Side-chain substitutions in a minibinder against a Marinobacter phage tail protein

The target was a phage tail protein from Marinobacter, or possibly one domain of it, with the sequence: MNNPTSRKLALGLGLTAALLGSNNALAGCSIDPMIGSICMVGFNFCPRGFHEADGSLIAISSNAALFSLLGTTYGGDGRTTFALPDLRGRTPVGLGQGPGLNGTITQGQKLGQESVTLGQDNMPIHAHGATFVGDDQSAPVNIPVSDRSASNSTVPTASRNHLAVSTGGPGAAAIWSDTSSQIASVGGATTNITPGGQITVNNAGGSVPFNNRPPQLGVRYCIALQGTFPSRN

The starting design was a minibinder of 85 residues: DEFDEKEFKKLLKKYAKELKDKDGDEYIEELASKYPDELDRQIVNLARIVAYYDDDPDEILKQVLNAEGGEEFLKEKYKKLKKKQ

Here is the predicted structure of the unmutated complex.
């Protein structure tokens, strides 16, 4: 009754069955998923037993297994309904606080912004051009008067262009001297000088929001409503 | 017989009485911050079923029991809840 051929055949069939059982699905939504597992698909629907991860409120009374795992982590009232994760327009991110990171990420937390508006605190240090426009001012003018009486001229010349005492006869006064030696100055001489003014600094920038998204590709995310409970052991 | 379903529901009902009837993540967030183990969070979820479906908690909990691995899941929660006493 011990047939070596029957044992070898049984071992051969067992080995062949084990090799055939090694065909595993790689990515995507499993046929026998863990309850609450999230997967992505390239087609435009979620497979049977899955729901789109779109933040839908679903009934606890008909989804108790999923609720026992998720609770109200993603929303809902926790009495009659709970929410699925909403991955529409969101990128999943790992939980906790990684080395060298400042923030802690908790389950169900929503983060980030699609667009950003820069405020004054977010601007780099910069400068603006400015235009100065001066106003007139009054300033004293010193016009020297000399007591020189020698060799004065009745007409101004390039060398005799300073005021001095008169040395003429009853005709024309010779008041143009070749010296600037000063005993007085002409009183009341002033001029307007405009050293003051206004500086106008114009506004720059429009505070327009800008896109804060890297390049992304939309795929459909699905969550398993049914399947096998995940084991911690 | 290690798993007593009747005792488990009684313990869940006692635990649900200790929970405040709040909508919101801050109550669960408070509990989760002290117990980062998901097992504690899942006991809270089970307690909510018992607290809010008083008329028919057995039918709803059957969905958990009938799922593959669901009985082992409930046994683990029962063991943990019992240990807390």
């Amino acid at each position: 009754m011990n047939n070596p051929t029957s044992r070898k055949l049984a071992l051969g069939l067992g080995l062949t069955a084990a090799l055939l059982g090694s065909n595993n699905a790689l990515a995507g939504c499993s046929i026998d998923p863990m309850i609450g597992s999230i997967c992505m698909v390239g087609f435009n629907f979620c497979p049977r037993g899955f729901h789109e991860a779109d933040g839908s409120l679903i009934a606890i009374s008909s989804n108790a297994a999923l609720f026992s795992l998720l609770g109200t982590t993603y929303g809902g009232d926790g009495r009659t309904t709970f929410a699925l994760p909403d991955l529409r327009g969101r990128t999943p991110v790992g939980l906790g606080q990684g080395p060298g990171l400042n923030g802690t990420i908790t389950q169900g937390q929503k983060l980030g912004q699609e667009s950003v508006t820069l405020g004054q605190d977010n601007m780099p240090i910069h400068a603006h051009g400015a235009t100065f426009v001066g106003d007139d001012q009054s300033a004293p003018v010193n016009i020297p008067v000399s007591d020189r009486s020698a060799s004065n001229s009745t007409v101004p010349t390039a060398s005799r262009n300073h005021l001095a005492v008169s040395t003429g006869g009853p005709g024309a006064a010779a008041i143009w001297s070749d010296t600037s030696s000063q005993i007085a100055s002409v009183g009341g001489a002033t001029t307007n000088i405009t050293p003051g003014g206004q500086i106008t600094v114009n506004n720059a920038g429009g505070s327009v929001p800008f896109n804060n998204r890297p390049p992304q590709l939309g795929v459909r995310y699905c969550i398993a409503l049914q399947g096998t409970f995940p084991s911690r052991n | 017989d290690e798993f007593d379903e009747k005792e488990f529901k009684k313990l869940l009902k006692k635990y649900a009485k200790e929970l405040k009837d709040k909508d919101g993540d801050e109550y669960i967030e408070e509990l989760a911050s002290k117990y980062p183990d998901e097992l504690d969070r899942q006991i809270v979820n089970l307690a909510r079923i018992v607290a809010y479906y008083d008329d028919d908690p057995d039918e709803i909990l059957k969905q958990v029991l009938n799922a593959e691995g669901g009985e082992e899941f409930l046994k683990e929660k029962y063991k943990k809840l019992k240990k807390k006493q």

The site comprised a largely helical stretch of the target from I60 to L70, the following loop through T80, and a C-terminal loop bearing T228, F229 and R232. Binder helix 3 lay across target F67, S68 and L69 and reached R79. Helix 4 ran along target S61 to A64, while the next loop and helix 5 met target F229. All structures and binding effects were computed rather than measured, and may be in error. A script chose the substitutions, making each variant from the best design so far.

1. The binder substitutions I28T, R41E and E68P together improved predicted binding. In the loop before helix 5, E68 had sat near the like-charged target D32. Proline removed that pairing and gave up a hydrogen bond to target T228, but still packed there and kept the backbone hydrogen bond with target F229. T28 still grazed target T72, E41 lost a marginal contact with target T73, and binder D25 gained contacts with both threonines. Relief of repulsion or a stiffer loop may have helped, although no substitution was isolated. All three were carried forward.

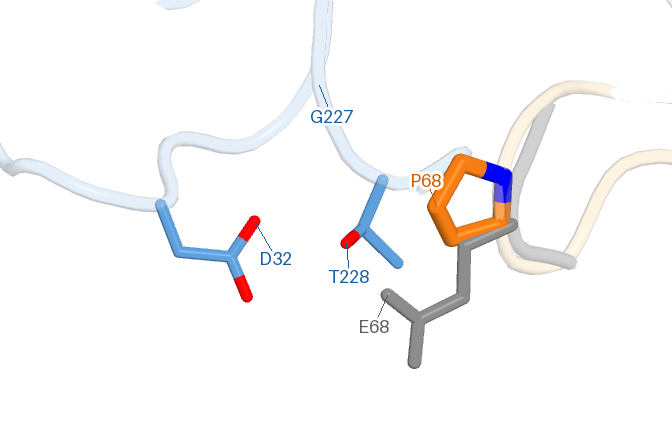
E68P beside target D32, G227 and T228, with the old side chain in gray, the new one in orange and target residues in blue. The close-ups each come from a single predicted structure, whose polar contacts are dashed; the text counts only contacts that most of the models share.

2. With Q42W and I49V, both in helix 3, predicted affinity was much lower. Tryptophan lay against target L69 and R232 but lacked glutamine's hydrogen bond to the arginine. Valine still met target F67, while binder N45 and Q63 lost hydrogen bonds to the backbone of target F67 and N63, respectively. The bulky indole may have disturbed the seating of the helix.

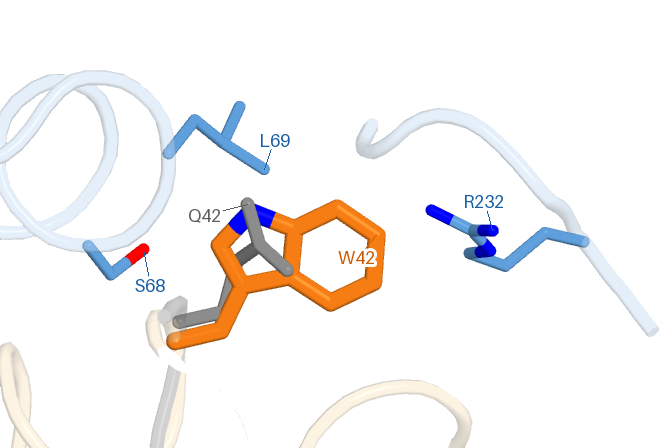
Q42W with target S68, L69 and R232.

3. Combining Q42L, I60D and Q63R greatly reduced predicted binding, and the complex could not be modelled reliably. In helix 4, binder I60 had rested on target S61, and Q63 had hydrogen-bonded to the backbone of target S61, N63 and A64. Charged replacements probably suited this uncharged patch poorly, and leucine could not reproduce the hydrogen bond from Q42 to target R232.

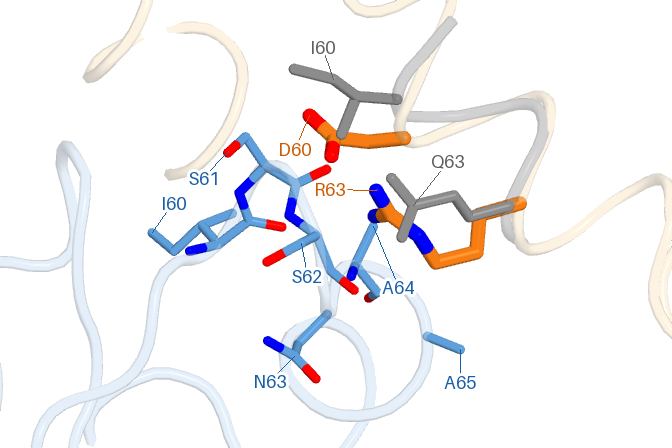
Q63R and I60D, superimposed on the earlier design's pose, beside target I60 to A65.

4. The variant carrying D23H, P68S and F73L had much lower predicted affinity. The loop residue D23 had touched target D77 and R79, whereas histidine made no lasting contact. In helix 5, F73 had spanned target S68, L69 and F229, of which leucine reached only F229. Serine kept proline's contacts, and binder E29 replaced D25 at target T72. Both the smaller hydrophobic surface and the altered loops could have contributed.

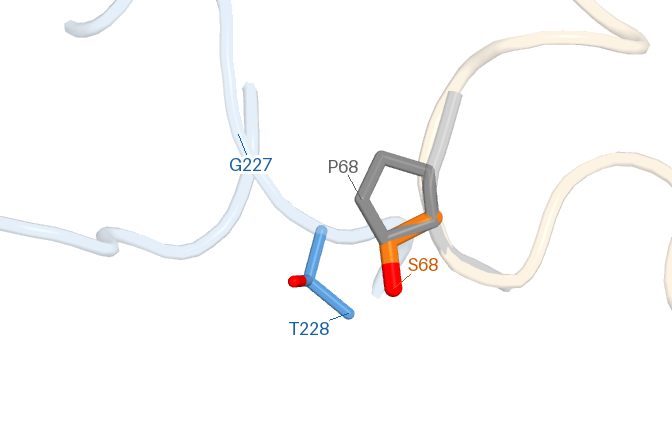
P68S next to target G227 and T228.

5. D23I with F73K sharply reduced predicted binding and left the binder's placement uncertain. Lysine put a charge where an aromatic ring had met the nonpolar target L69 and F229, a plausible mismatch. Isoleucine also removed an acidic group near target R79, so the cost could not be assigned to one position.

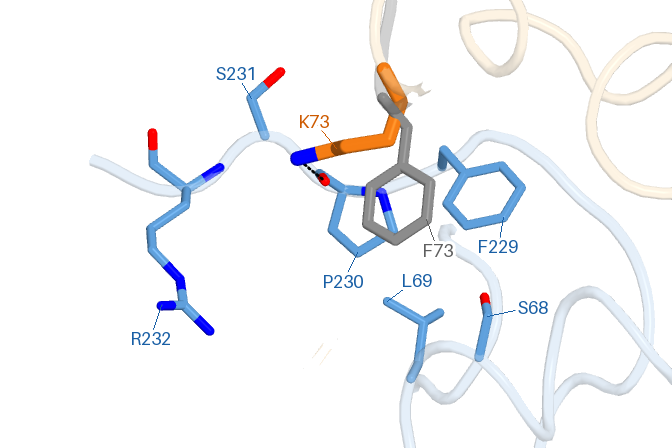
F73K among target S68, L69 and F229 to R232.

6. Predicted affinity was higher after Y53F and P57A. In helix 3, tyrosine had packed against target I60 and S61 and hydrogen-bonded to the backbone of target R79. Phenylalanine kept that packing and rested against the arginine as well, suggesting that the hydroxyl was dispensable. Position 57, in helix 4, had no persistent target contact before or after, so any contribution was probably indirect. This variant became the best design so far.

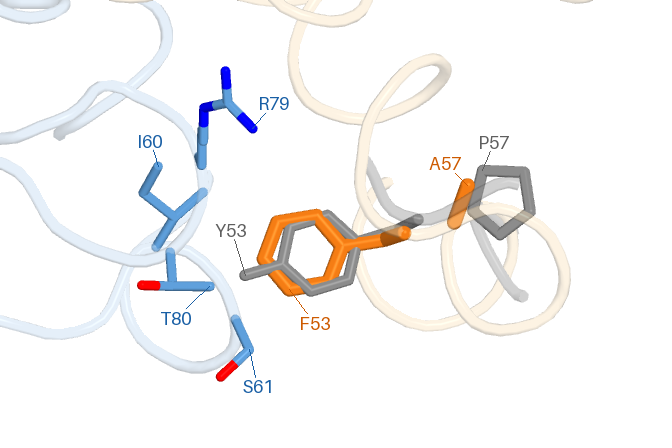
Y53F and P57A with target I60, S61, R79 and T80.

7. Introducing L46E and Q63Y greatly reduced predicted binding, and no dependable bound structure emerged. L46, in helix 3, had packed against target S68, where a carboxylate might be costly to bury. Tyrosine was probably too large, and lacked the amide, to reproduce the hydrogen bonds between Q63 and the target backbone.

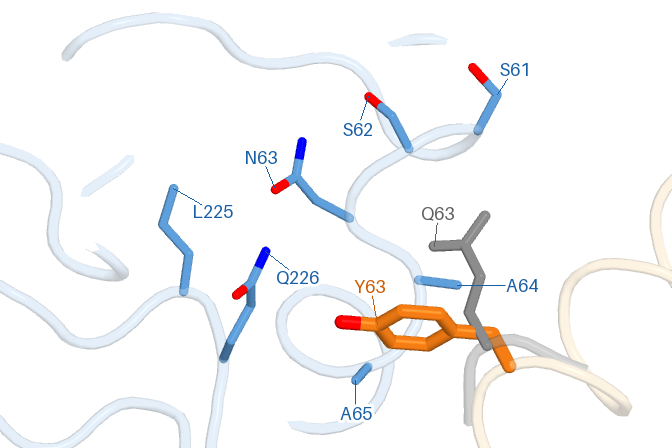
Q63Y, laid onto the earlier design's pose, near target S61 to A65, L225 and Q226.

8. D21I, D40N and V64I left predicted binding essentially unchanged and were not retained. Isoleucine at position 64 met target A64 and F229 as valine had, suggesting room for an extra carbon. N40 lost the salt bridge to target R232, I21 lost a glancing contact with target R79, and binder D23 also lost its salt bridge to that arginine. These peripheral charge pairs appeared not to be essential.

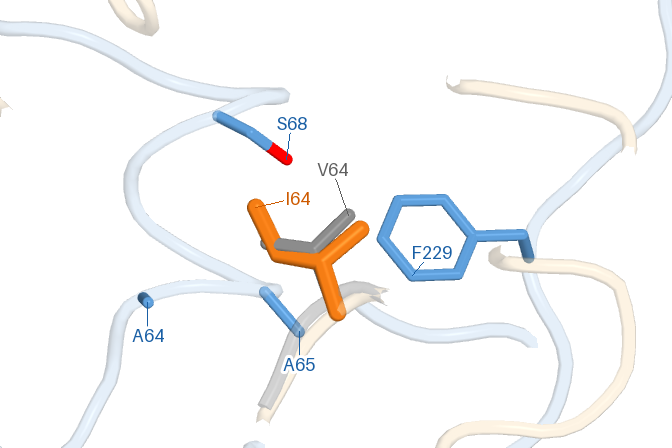
V64I beside target A64, A65, S68 and F229.

9. With G24A and Q42P, predicted affinity was about the same, and the variant was set aside. Alanine, in the loop after helix 1, only brushed target D77. Proline gave up the hydrogen bond to target R232 and scarcely reached target S68, while binder I49 gained contact with target I60. Position 42 lay near the start of helix 3, where proline is usually easier to accommodate than in mid-helix.

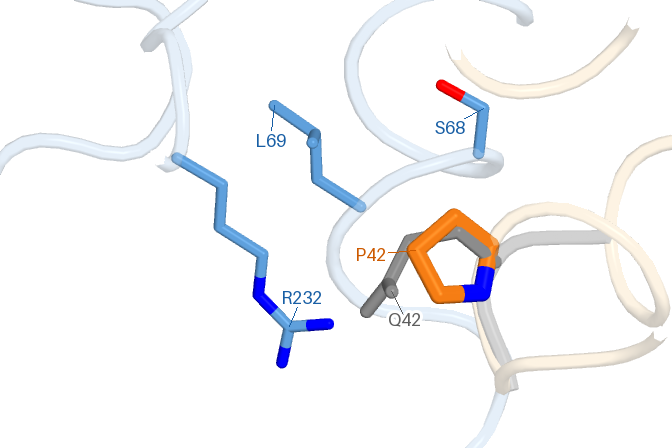
Q42P alongside target S68, L69 and R232.

10. The combination of D25E, Q42E and I49V made no appreciable difference to predicted binding. In the loop before helix 2, E25 added hydrogen bonds to target T72 and T73. E42 packed against target L69 and formed a salt bridge with target R232, and V49 stayed on target F67. The new polar contacts may only have repaid the cost of displacing water, and the variant was not kept. Tolerance of I49V here pointed to Q42W as the likelier liability in variant 2.

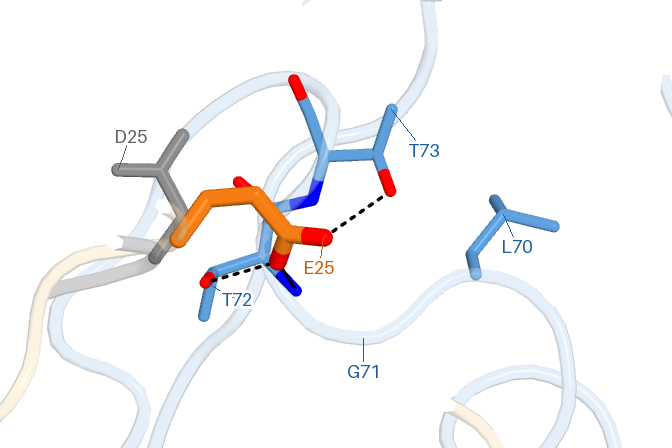
D25E with target L70, G71, T72 and T73.

11. After K22M, E29D and Q42P, predicted binding was effectively unchanged, so the best design so far stood. Methionine in helix 1 lost a faint contact with target R79, and position 29 in helix 2 had no regular target partner with either acid. Proline again removed the hydrogen bond to target R232, supporting the inference that this bond mattered little.

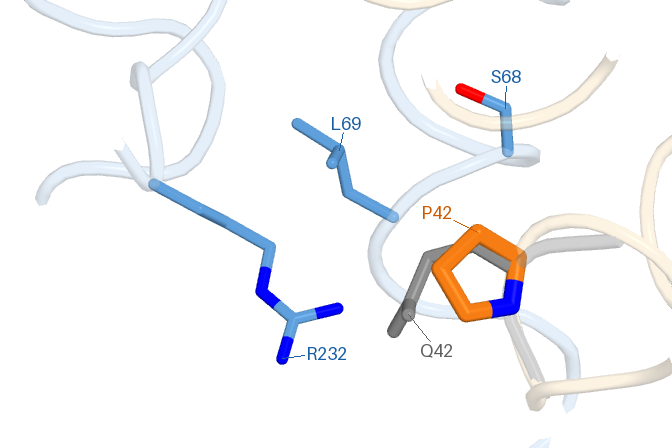
Q42P and the neighbouring target residues S68, L69 and R232.

12. N45H, A67P and F73N gave far lower predicted affinity, with no trustworthy model of the complex. In helix 3, N45 had hydrogen-bonded to the backbone of target F67 and S68, a geometry that histidine might not match. Binder A67 and F73 had both packed against target F229. The variant therefore probably disturbed two parts of the interface at once.

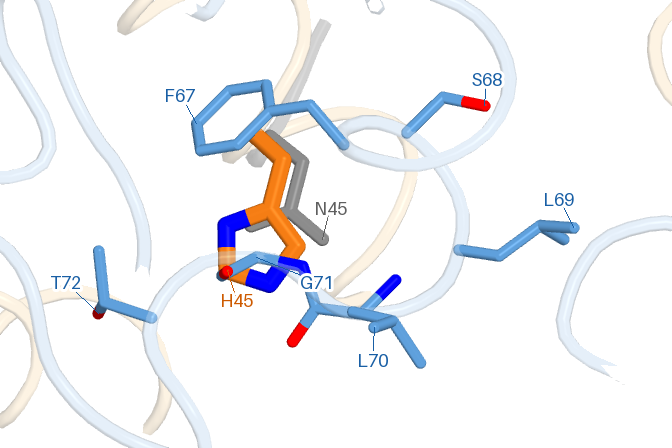
N45H, superimposed on the earlier design's pose, beside target F67 to T72.

13. Substituting Q42Y, P68L and F73I also strongly reduced predicted binding, and the binder could not be placed with confidence. The original residues had all engaged the target's C-terminal loop, at R232, T228 and F229. Added bulk at position 42, a more flexible loop at 68 and loss of the flat ring at 73 were each plausible causes.

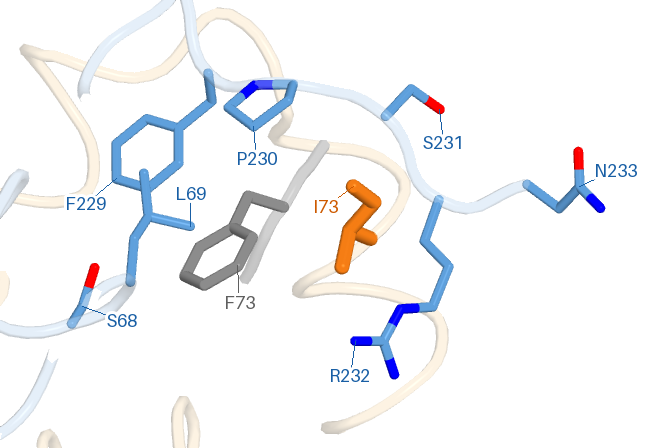
F73I, laid onto the earlier design's pose, with target S68, L69 and F229 to N233.

14. For I49S with P68S, predicted affinity was much lower. Serine at position 49 still touched target F67 but offered its ring little nonpolar surface. Serine at position 68 kept proline's contacts and added a hydrogen bond to target T228. Elsewhere, binder D23 lost its salt bridge to target R79, and F73 lost contact with target S68. Poorer hydrophobic packing or a looser loop may have outweighed the added bond.

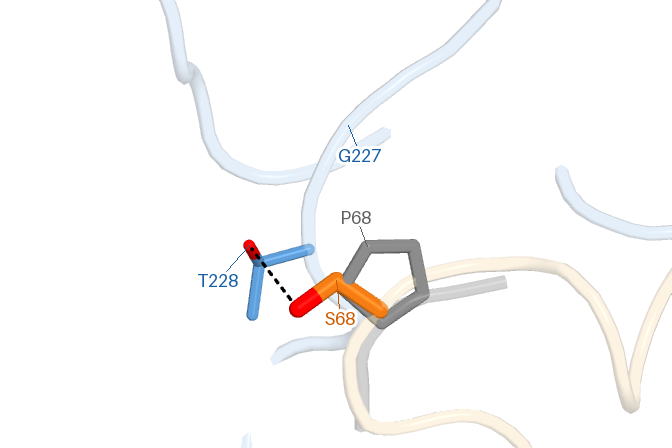
P68S beside target G227 and T228.

15. G24A together with A32L improved predicted binding, and both were carried forward. The contacts did not explain the gain: A24 only skimmed target R79, L32 made no sustained target contact, and binder D23 and D25 lost packing against target R79 and T72, respectively. Leucine might have stabilized helix 2 within the binder. G24A had brought no gain in variant 9, but its different partner there prevented a clean comparison.

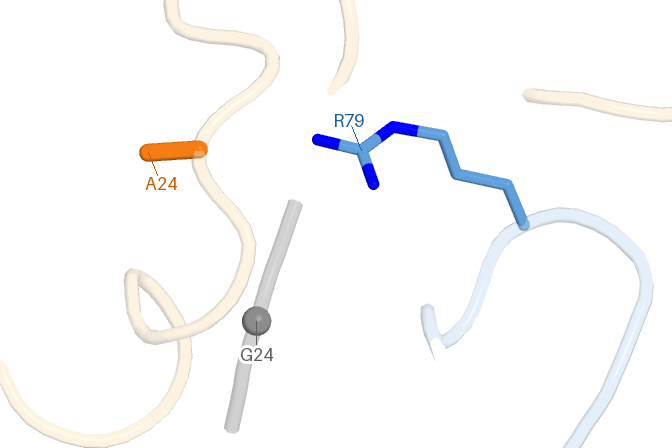
G24A near target R79, with the earlier binder laid onto the variant's pose.

16. The pair A24S and F53H reduced predicted binding. Histidine hydrogen-bonded to the backbone of target R79 and touched target T80, but gave up phenylalanine's packing against target I60, S61 and R79. Serine lost only alanine's marginal contact with that arginine. Nonpolar packing thus seemed more valuable than a hydrogen bond at position 53, in keeping with variant 6.

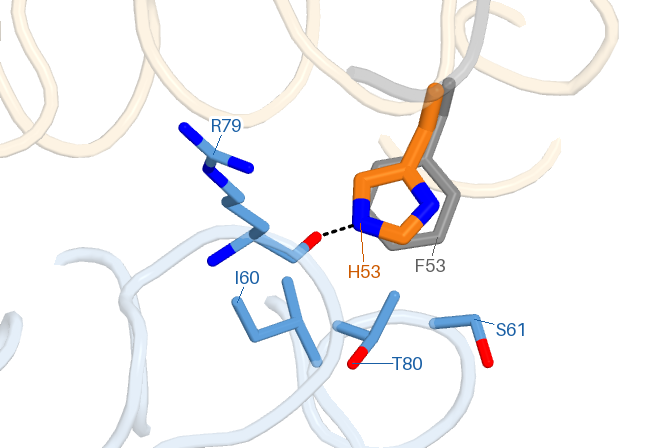
F53H among target I60, S61, R79 and T80.

17. With Q63L and F73N, predicted affinity was lower. Leucine still lay against target S62 and A64 but lost the hydrogen bonds to the backbone of target S61 and A64. Asparagine retained contact with target F229 while losing target S68 and L69. Either loss could have accounted for the decline. The steeper fall in variant 12, which shared F73N, suggested that N45H or A67P had carried a cost of its own.

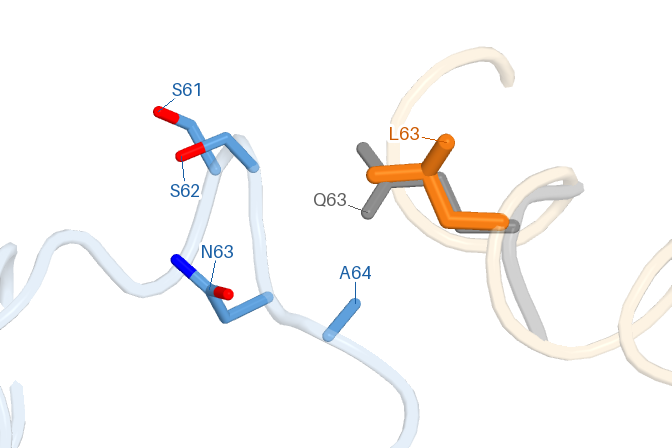
Q63L next to target S61, S62, N63 and A64.

The best design overall was variant 15, which carried G24A, I28T, A32L, R41E, Y53F, P57A and E68P and had much higher predicted affinity than the starting design. Its sequence was: DEFDEKEFKKLLKKYAKELKDKDADEYTEELLSKYPDELDEQIVNLARIVAYFDDDADEILKQVLNAPGGEEFLKEKYKKLKKKQ

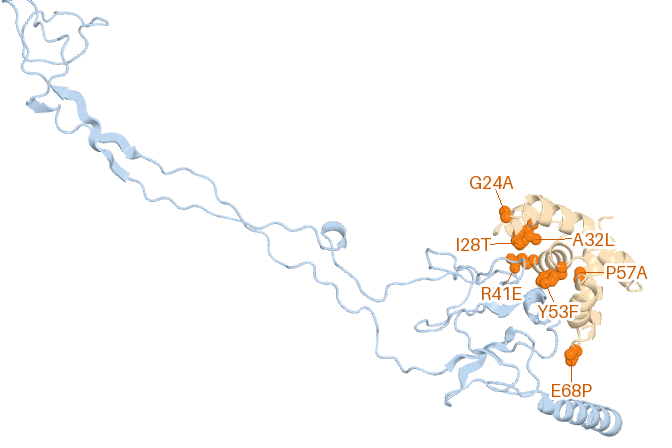
The final complex, with the target in pale blue, the binder in pale orange and the side chains that differ from the start as orange spheres.

Taken together, the predictions favored nonpolar packing combined with neutral amides that hydrogen-bonded to the target backbone. The packing came from binder F73 against target L69 and F229, F53 against target I60, S61 and R79, and aliphatic residues at positions 46, 49 and 64 against target S68, F67 and F229, respectively. Binder I60 added packing at target S61. The amides were binder N45, at target F67 and S68, and binder Q63, at target S61 and A64. Proline was favored at binder position 68, beside target T228 and F229.

Exchanges between valine and isoleucine at binder positions 49 and 64 could be tolerated, as could proline or glutamate at 42, whereas extra peripheral polar contacts brought no evident benefit. The predictions disfavored variants that replaced N45, Q63, P68 or F73, put a charge at 46 or 60, introduced serine at 49 or histidine at 53, or placed a large hydrophobic residue at 42. Because every variant combined substitutions, these preferences remained inferences, best supported at the positions changed repeatedly.